A minibinder and its mutants against a DUF5082 domain-containing protein

Our starting design is a 70-residue minibinder that lays two helices against a largely helical face of its target, a DUF5082 domain-containing protein.

The target: MSEVSNLRSQIAQVDQKVQSLRSALTKVQGVDLKIDDVMEGYEKLHVFGTKYDEQRLQESKVIVEGKEDLDKTYKQATMDAISAEIMRLEAERRSLDTQLTNAIAREEYEKIDKKKSRR

The starting binder: MSKEEQYKIQKKVIEAIKKQAKELSASVMAAIIKKILKKFEEMDKELPSEKSKELIEELKKLLEKFEKEA

Predicted complex (target, then binder):
Amino acid sequence: MSEVSNLRSQIAQVDQKVQSLRSALTKVQGVDLKIDDVMEGYEKLHVFGTKYDEQRLQESKVIVEGKEDLDKTYKQATMDAISAEIMRLEAERRSLDTQLTNAIAREEYEKIDKKKSRR
Amino acid sequence: MSKEEQYKIQKKVIEAIKKQAKELSASVMAAIIKKILKKFEEMDKELPSEKSKELIEELKKLLEKFEKEA
């Protein structure tokens, strides 16, 4: 297998990984953790009485804020990790592009050299 | 009650992580889990419980798994 063919294969593999990660990044932005389902029974409580209502409202607020914070943390951690890997792969791709250009030039030089040595 | 709802929320996040692992590489998953673990430990500091510590241990085992695969 030639150097050019090997490099083209490596570039194709990197491009496919980047495409897959960009798809995953889009999916993460639409992910619903369904944490609201966990809270459904608590929020459906019908409570009569002013002081009991205040305590239940404060507890619900603390739980909702904790849920939102964890959901945000999970999504941000996931997006950051995916973006960092895409950046790493794009840097690798640029390095492979340079190597490919050099390999093509080398193969062209070998063709010229073979022609000069023929009678 | 508050501890019970925190536990349910943390369990849902762990299940989301397990689902996501089917789509992402081990190194990416390890990076995600490290940040989530830090958040779980902060939550246990604010509202300590045995159930919270149990979930922290489960998440540590997942991190160890993905670090070995990375």

Every structure and binding effect here is computed rather than measured, so treat each as a plausible guess.

The binder's first helix runs past target I63, K67, L70 and Y74. After a loop, its second helix travels back from target E85 to D69 and L70. Each mutant is built on the best design so far, which I'll call the template.

We begin with S27R, in the second helix, where the serine has no steady partner. For this binder, S27R is predicted to help binding greatly. The arginine forms a salt bridge with target E85 and lies against target R88, so the attraction presumably outweighs the nearby like charge. This becomes the template.

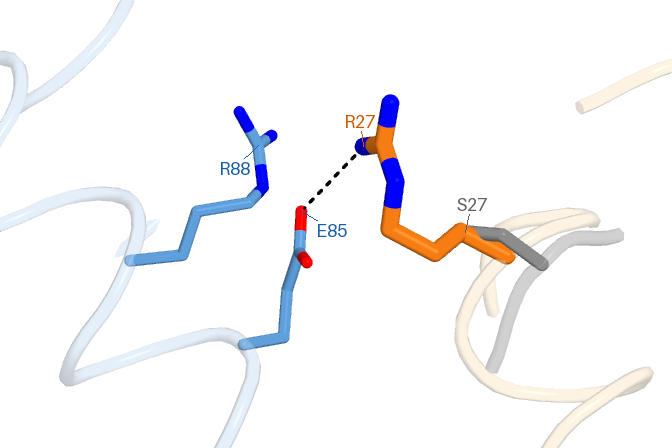
S27R beside target E85 and R88, with the old side chain gray, the new one orange and target residues blue. Dashes in these pictures mark polar contacts in a single prediction; some don't hold up in repeat predictions, and the text doesn't count them.

F40A removes a second-helix ring that rests on target L70. In a word, the prediction is worse, and by a lot. No reliable bound arrangement emerges, perhaps because alanine is too short to cover that leucine.

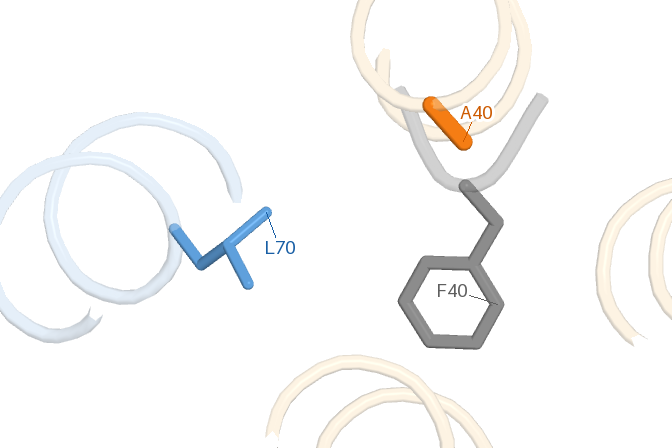
F40A with target L70.

K12T+R27M replaces a first-helix lysine that hydrogen-bonds to the backbone of target K34, and the arginine paired with target E85. The interface is likely far worse than the template's. The binder cannot be placed with confidence; losing the salt bridge may matter, but either mutation could be responsible.

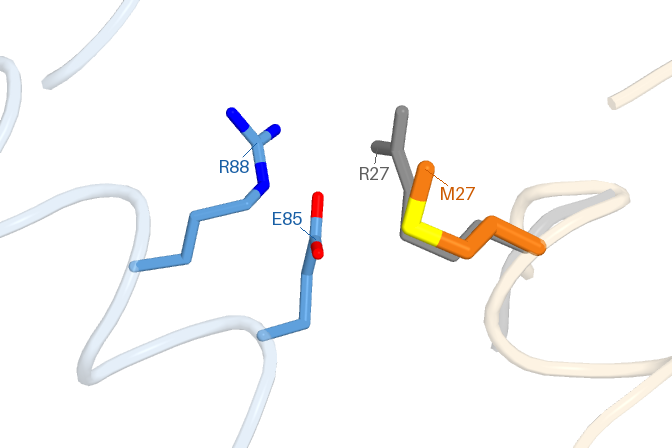
R27M with target E85 and R88.

I9F+K12L changes that lysine again, along with a first-helix isoleucine touching target K67 and L70. The pair is predicted to be about binding-neutral. F9 sits against target I63 and K67, while L12 has no lasting contact, suggesting that the lysine's hydrogen bond is dispensable.

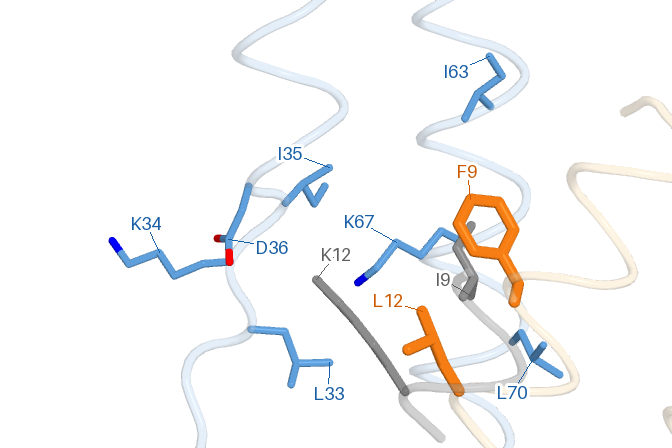
I9F+K12L with target K34, I63, K67 and L70.

R27P puts proline where arginine meets target E85 and R88. My summary of this prediction is much worse. There is no trustworthy complex to inspect, but proline cannot form the salt bridge and may also distort the helix.

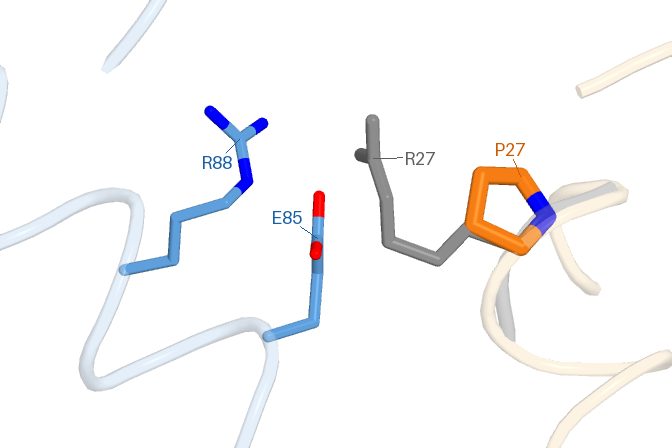
R27P with target E85 and R88.

V13K+K39H alters a first-helix valine touching target L33 and L70, and a second-helix lysine that pairs with target D69 and touches T73. The expected interface is far poorer than the template's, with no convincing placement. Charge in a greasy patch could be the trouble, as could mostly uncharged histidine facing an acid.

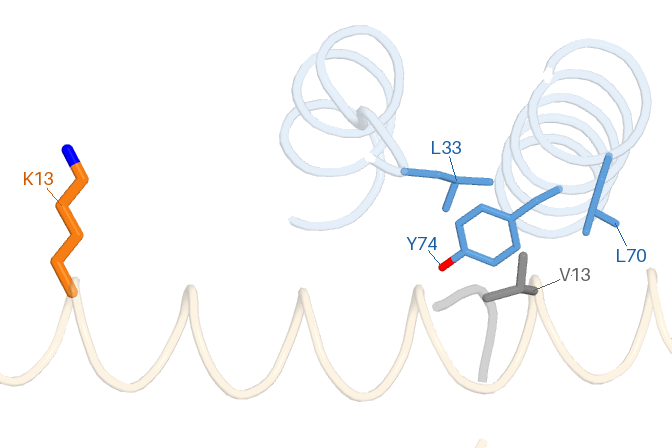
V13K laid onto the template's pose, with target L33, L70 and Y74.

R27W offers target E85 and R88 a large ring in place of their arginine partner. It is predicted to hinder binding severely, and the binder's position becomes uncertain. Bulk apparently cannot substitute for positive charge here.

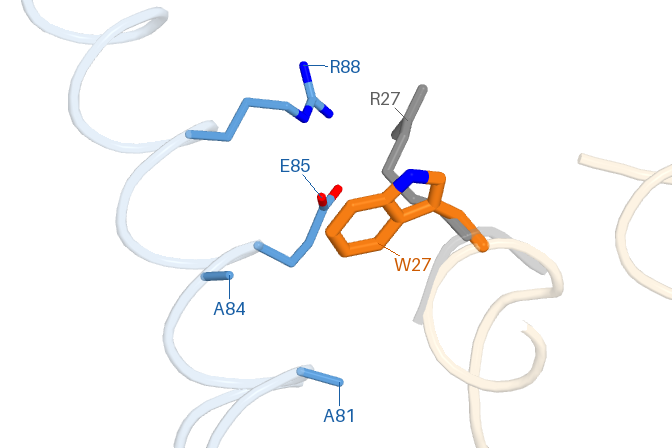
R27W with target A81, A84, E85 and R88.

L24W enlarges the binder's loop leucine, which touches target I82. The computed verdict, in short, is far worse. Tryptophan reaches target A24, V28, T78 and I82, while binder A16 loses a backbone hydrogen bond to target Y74. Fitting the ring in may shift the first helix.

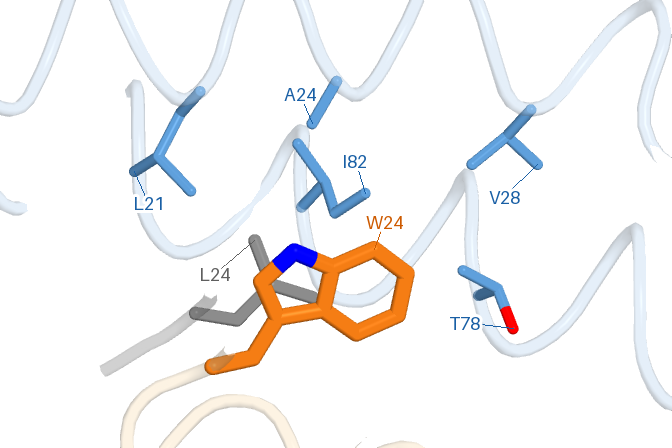
L24W with target L21, A24, V28, T78 and I82.

I17M swaps a first-helix residue lying against target Y74. The modelled interface is about equal to the template's. Methionine touches the same tyrosine, so either hydrophobic side chain seems to serve. The template keeps I17.

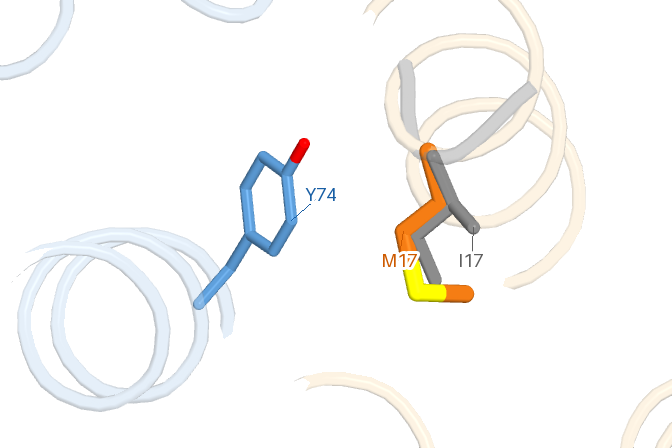
I17M with target Y74.

L24V+K39R changes the leucine on target I82 and the lysine on target D69 and T73. Together they are predicted to hinder binding. Those contacts survive and V24 adds target L21, but binder I32 leaves target Y74. The contacts don't clearly implicate either mutation.

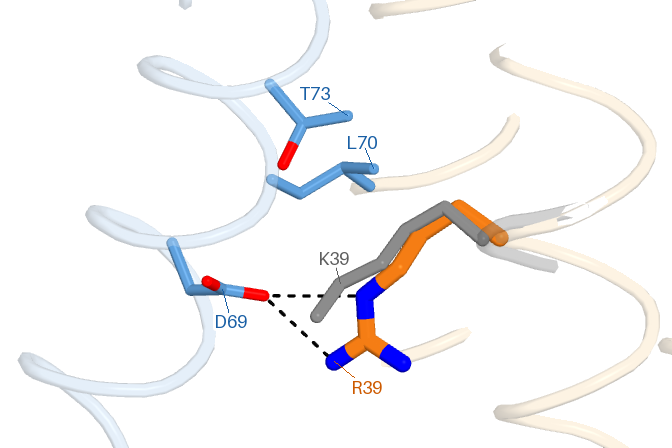
K39R with target D69, L70 and T73.

I9M+A16K changes two first-helix residues, the isoleucine on target K67 and L70 and the alanine on target Y74. If I had to sum up the prediction in a word, it'd be better. M9 lies along target I63, G66 and K67. K16 stays on the tyrosine and adds a salt bridge to target D71, while binder V13 and Q20 also settle against that ring. The charge pair is a plausible cause, though the mutations arrive together. Both join R27 in the template.

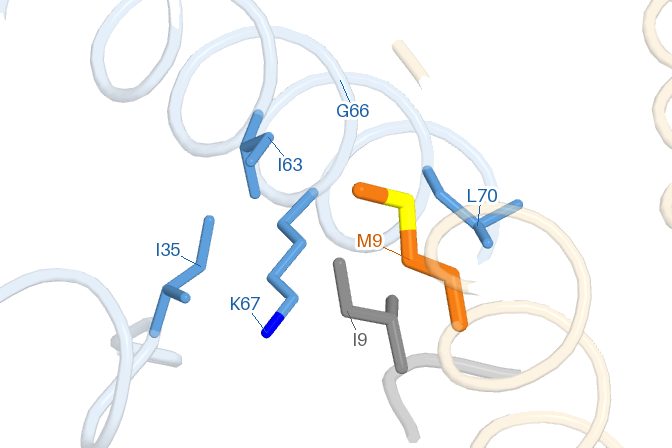
I9M with target I63, G66, K67 and L70.

I32E+K35I takes us to the second helix, where I32 nestles among target Y74, A77, T78 and A81, and binder K35 touches target A77 and pairs with D80. The interface is likely much worse than the template's. E32 hydrogen-bonds to target T78 but gives up Y74 and A81, and I35 has no salt bridge. Burying an acid and losing a charge pair could both be costly.

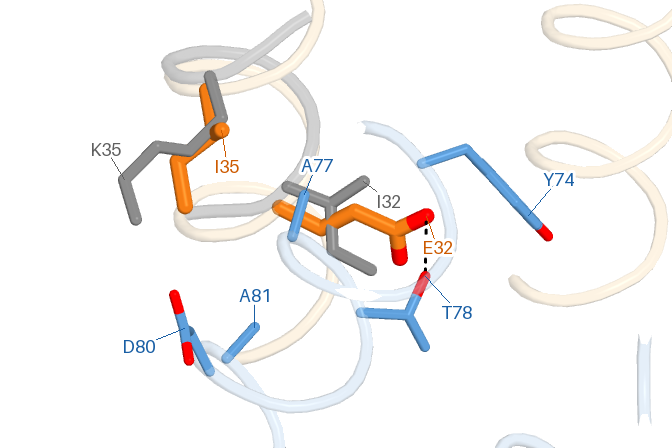
I32E+K35I with target Y74, A77, T78, D80 and A81.

K35Y+M43Y replaces that same partner of target D80, plus a second-helix methionine on target L70. This is expected to hinder binding badly. Y43 keeps the leucine contact and hydrogen-bonds to target D69, while Y35 retains only target A77. The missing bridge to target D80 is again a suspect.

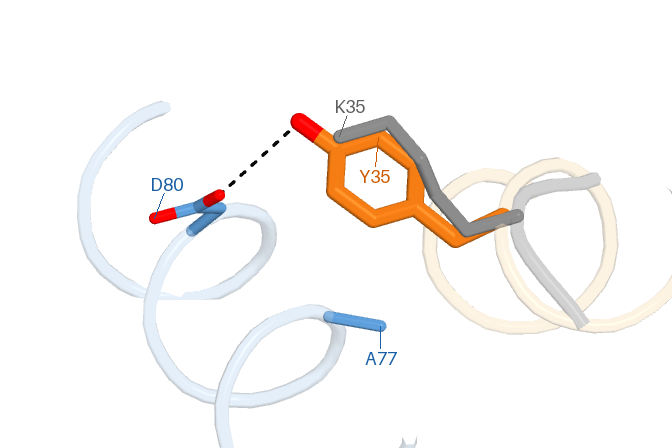
K35Y with target A77 and D80.

Q20Y+I32D changes a first-helix glutamine hydrogen-bonded to target Y74, and the isoleucine between target Y74 and A81. Put briefly, the prediction is far worse. No dependable complex appears. Aspartate probably suits that largely nonpolar patch poorly, though the new tyrosine may contribute.

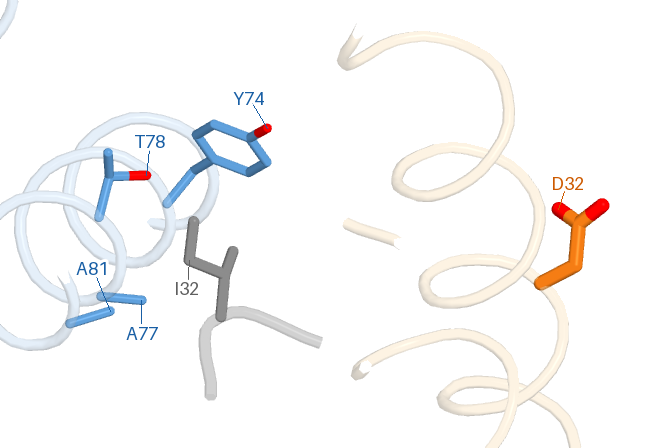
I32D laid onto the template's pose, with target Y74, A77, T78 and A81.

M9A trims the methionine lying along target I63, G66 and K67. The interface is likely on a par with the template's. Alanine only grazes target K67 and L70, and binder Q20 lets go of target Y74. This tolerance suggests that K16 supplies most of the gain from I9M+A16K. The template keeps M9.

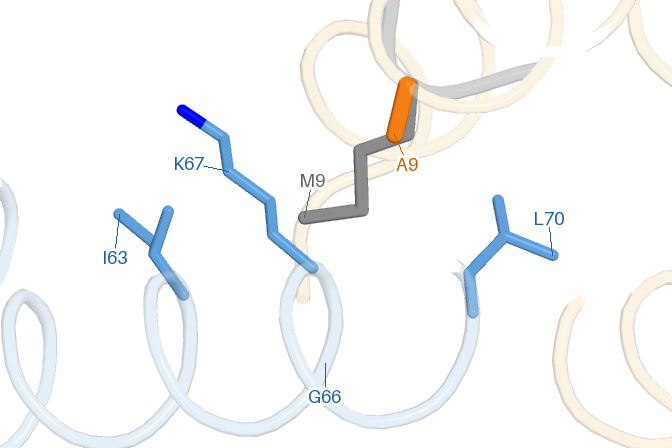
M9A with target I63, G66, K67 and L70.

E5G+A31I changes a first-helix glutamate on target I63 and a second-helix alanine on target A81. The combination is predicted to hinder binding. I31 keeps the same partner, G5 merely brushes target V38, and binder M9 also loses target I63, although binder K12 gains a salt bridge to target D37. Glycine may loosen the helix, or isoleucine may crowd its site.

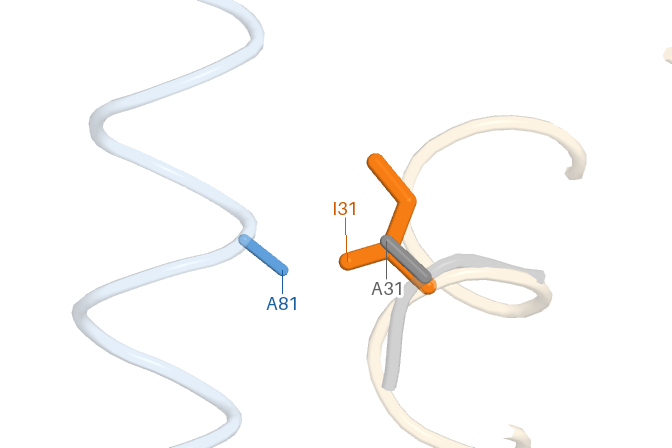
A31I with target A81.

I32M+F40I replaces the isoleucine among target Y74, A77, T78 and A81, and the ring on target L70. In two words, the prediction is much worse. M32 loses both target alanines, and I40 makes no consistent contact. Both remain hydrophobic, so shape probably matters at one or both positions.

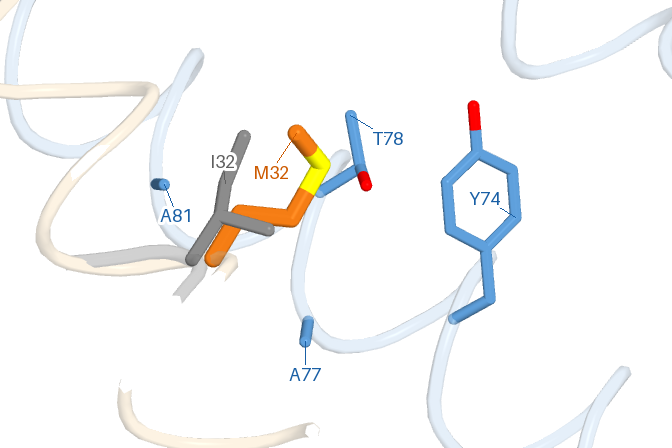
I32M with target Y74, A77, T78 and A81.

R27Y+I32V changes the arginine on target E85 and R88 and shortens that same isoleucine. The computed interface falls far below the template's. Y27 touches target E85 without a salt bridge, and V32 reaches only target T78. Either loss could account for the drop.

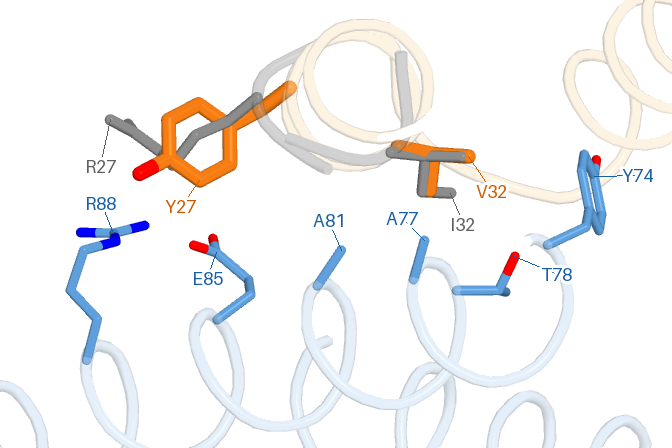
R27Y+I32V with target Y74, A77, T78, A81, E85 and R88.

K16W+K39Y substitutes aromatics for the lysines paired with target D71 and D69. For this binder, that is predicted to hinder binding greatly. The bound arrangement is uncertain, plausibly because neither ring can balance an acid's charge.

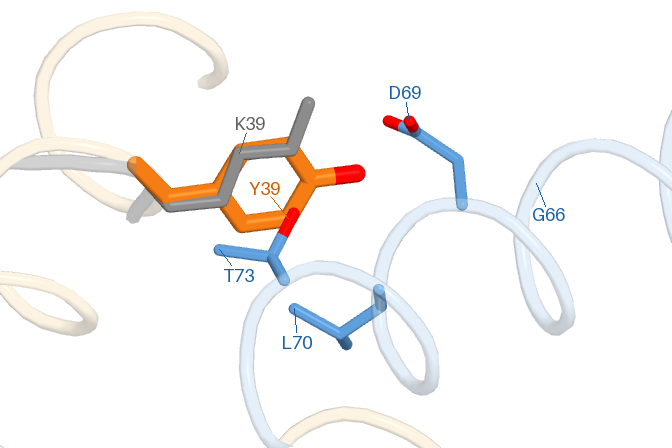
K39Y laid onto the template's pose, with target G66, D69, L70 and T73.

The best design overall is I9M+A16K+S27R, with a confidently modelled interface and far better predicted binding than the start.

Its sequence: MSKEEQYKMQKKVIEKIKKQAKELSARVMAAIIKKILKKFEEMDKELPSEKSKELIEELKKLLEKFEKEA

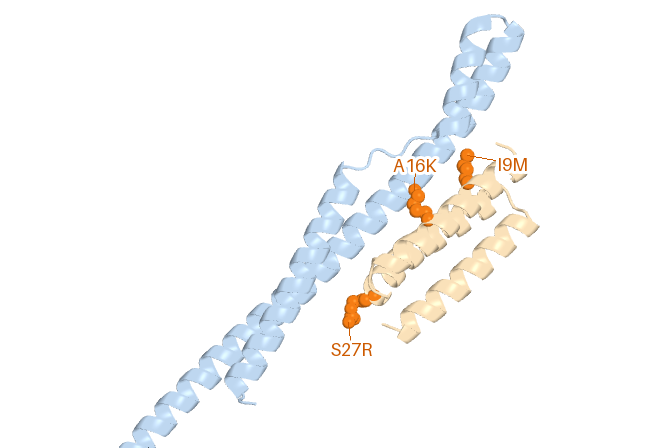
The final complex, with the target pale blue, the binder pale orange and side chains that differ from the start as orange spheres.

So what does this target want? The predictions favor positive side chains facing its acids. The clearest case is arginine at binder position 27, opposite target E85. Lysines at binder positions 16, 35 and 39 meet target D71, D80 and D69, though their support comes from double mutants.

Among those charges, the predictions favor well-fitted hydrophobic residues: binder F40 on target L70 and, less directly supported, binder I32 between target Y74 and A81 and binder V13 on target L70 and Y74. Binder position 9 appears tolerant, and 17 accepts isoleucine or methionine. The changes to avoid, by these predictions, are replacing the binder's R27, shrinking its F40, putting tryptophan at loop position 24 and, probably, placing charge at positions 13 or 32.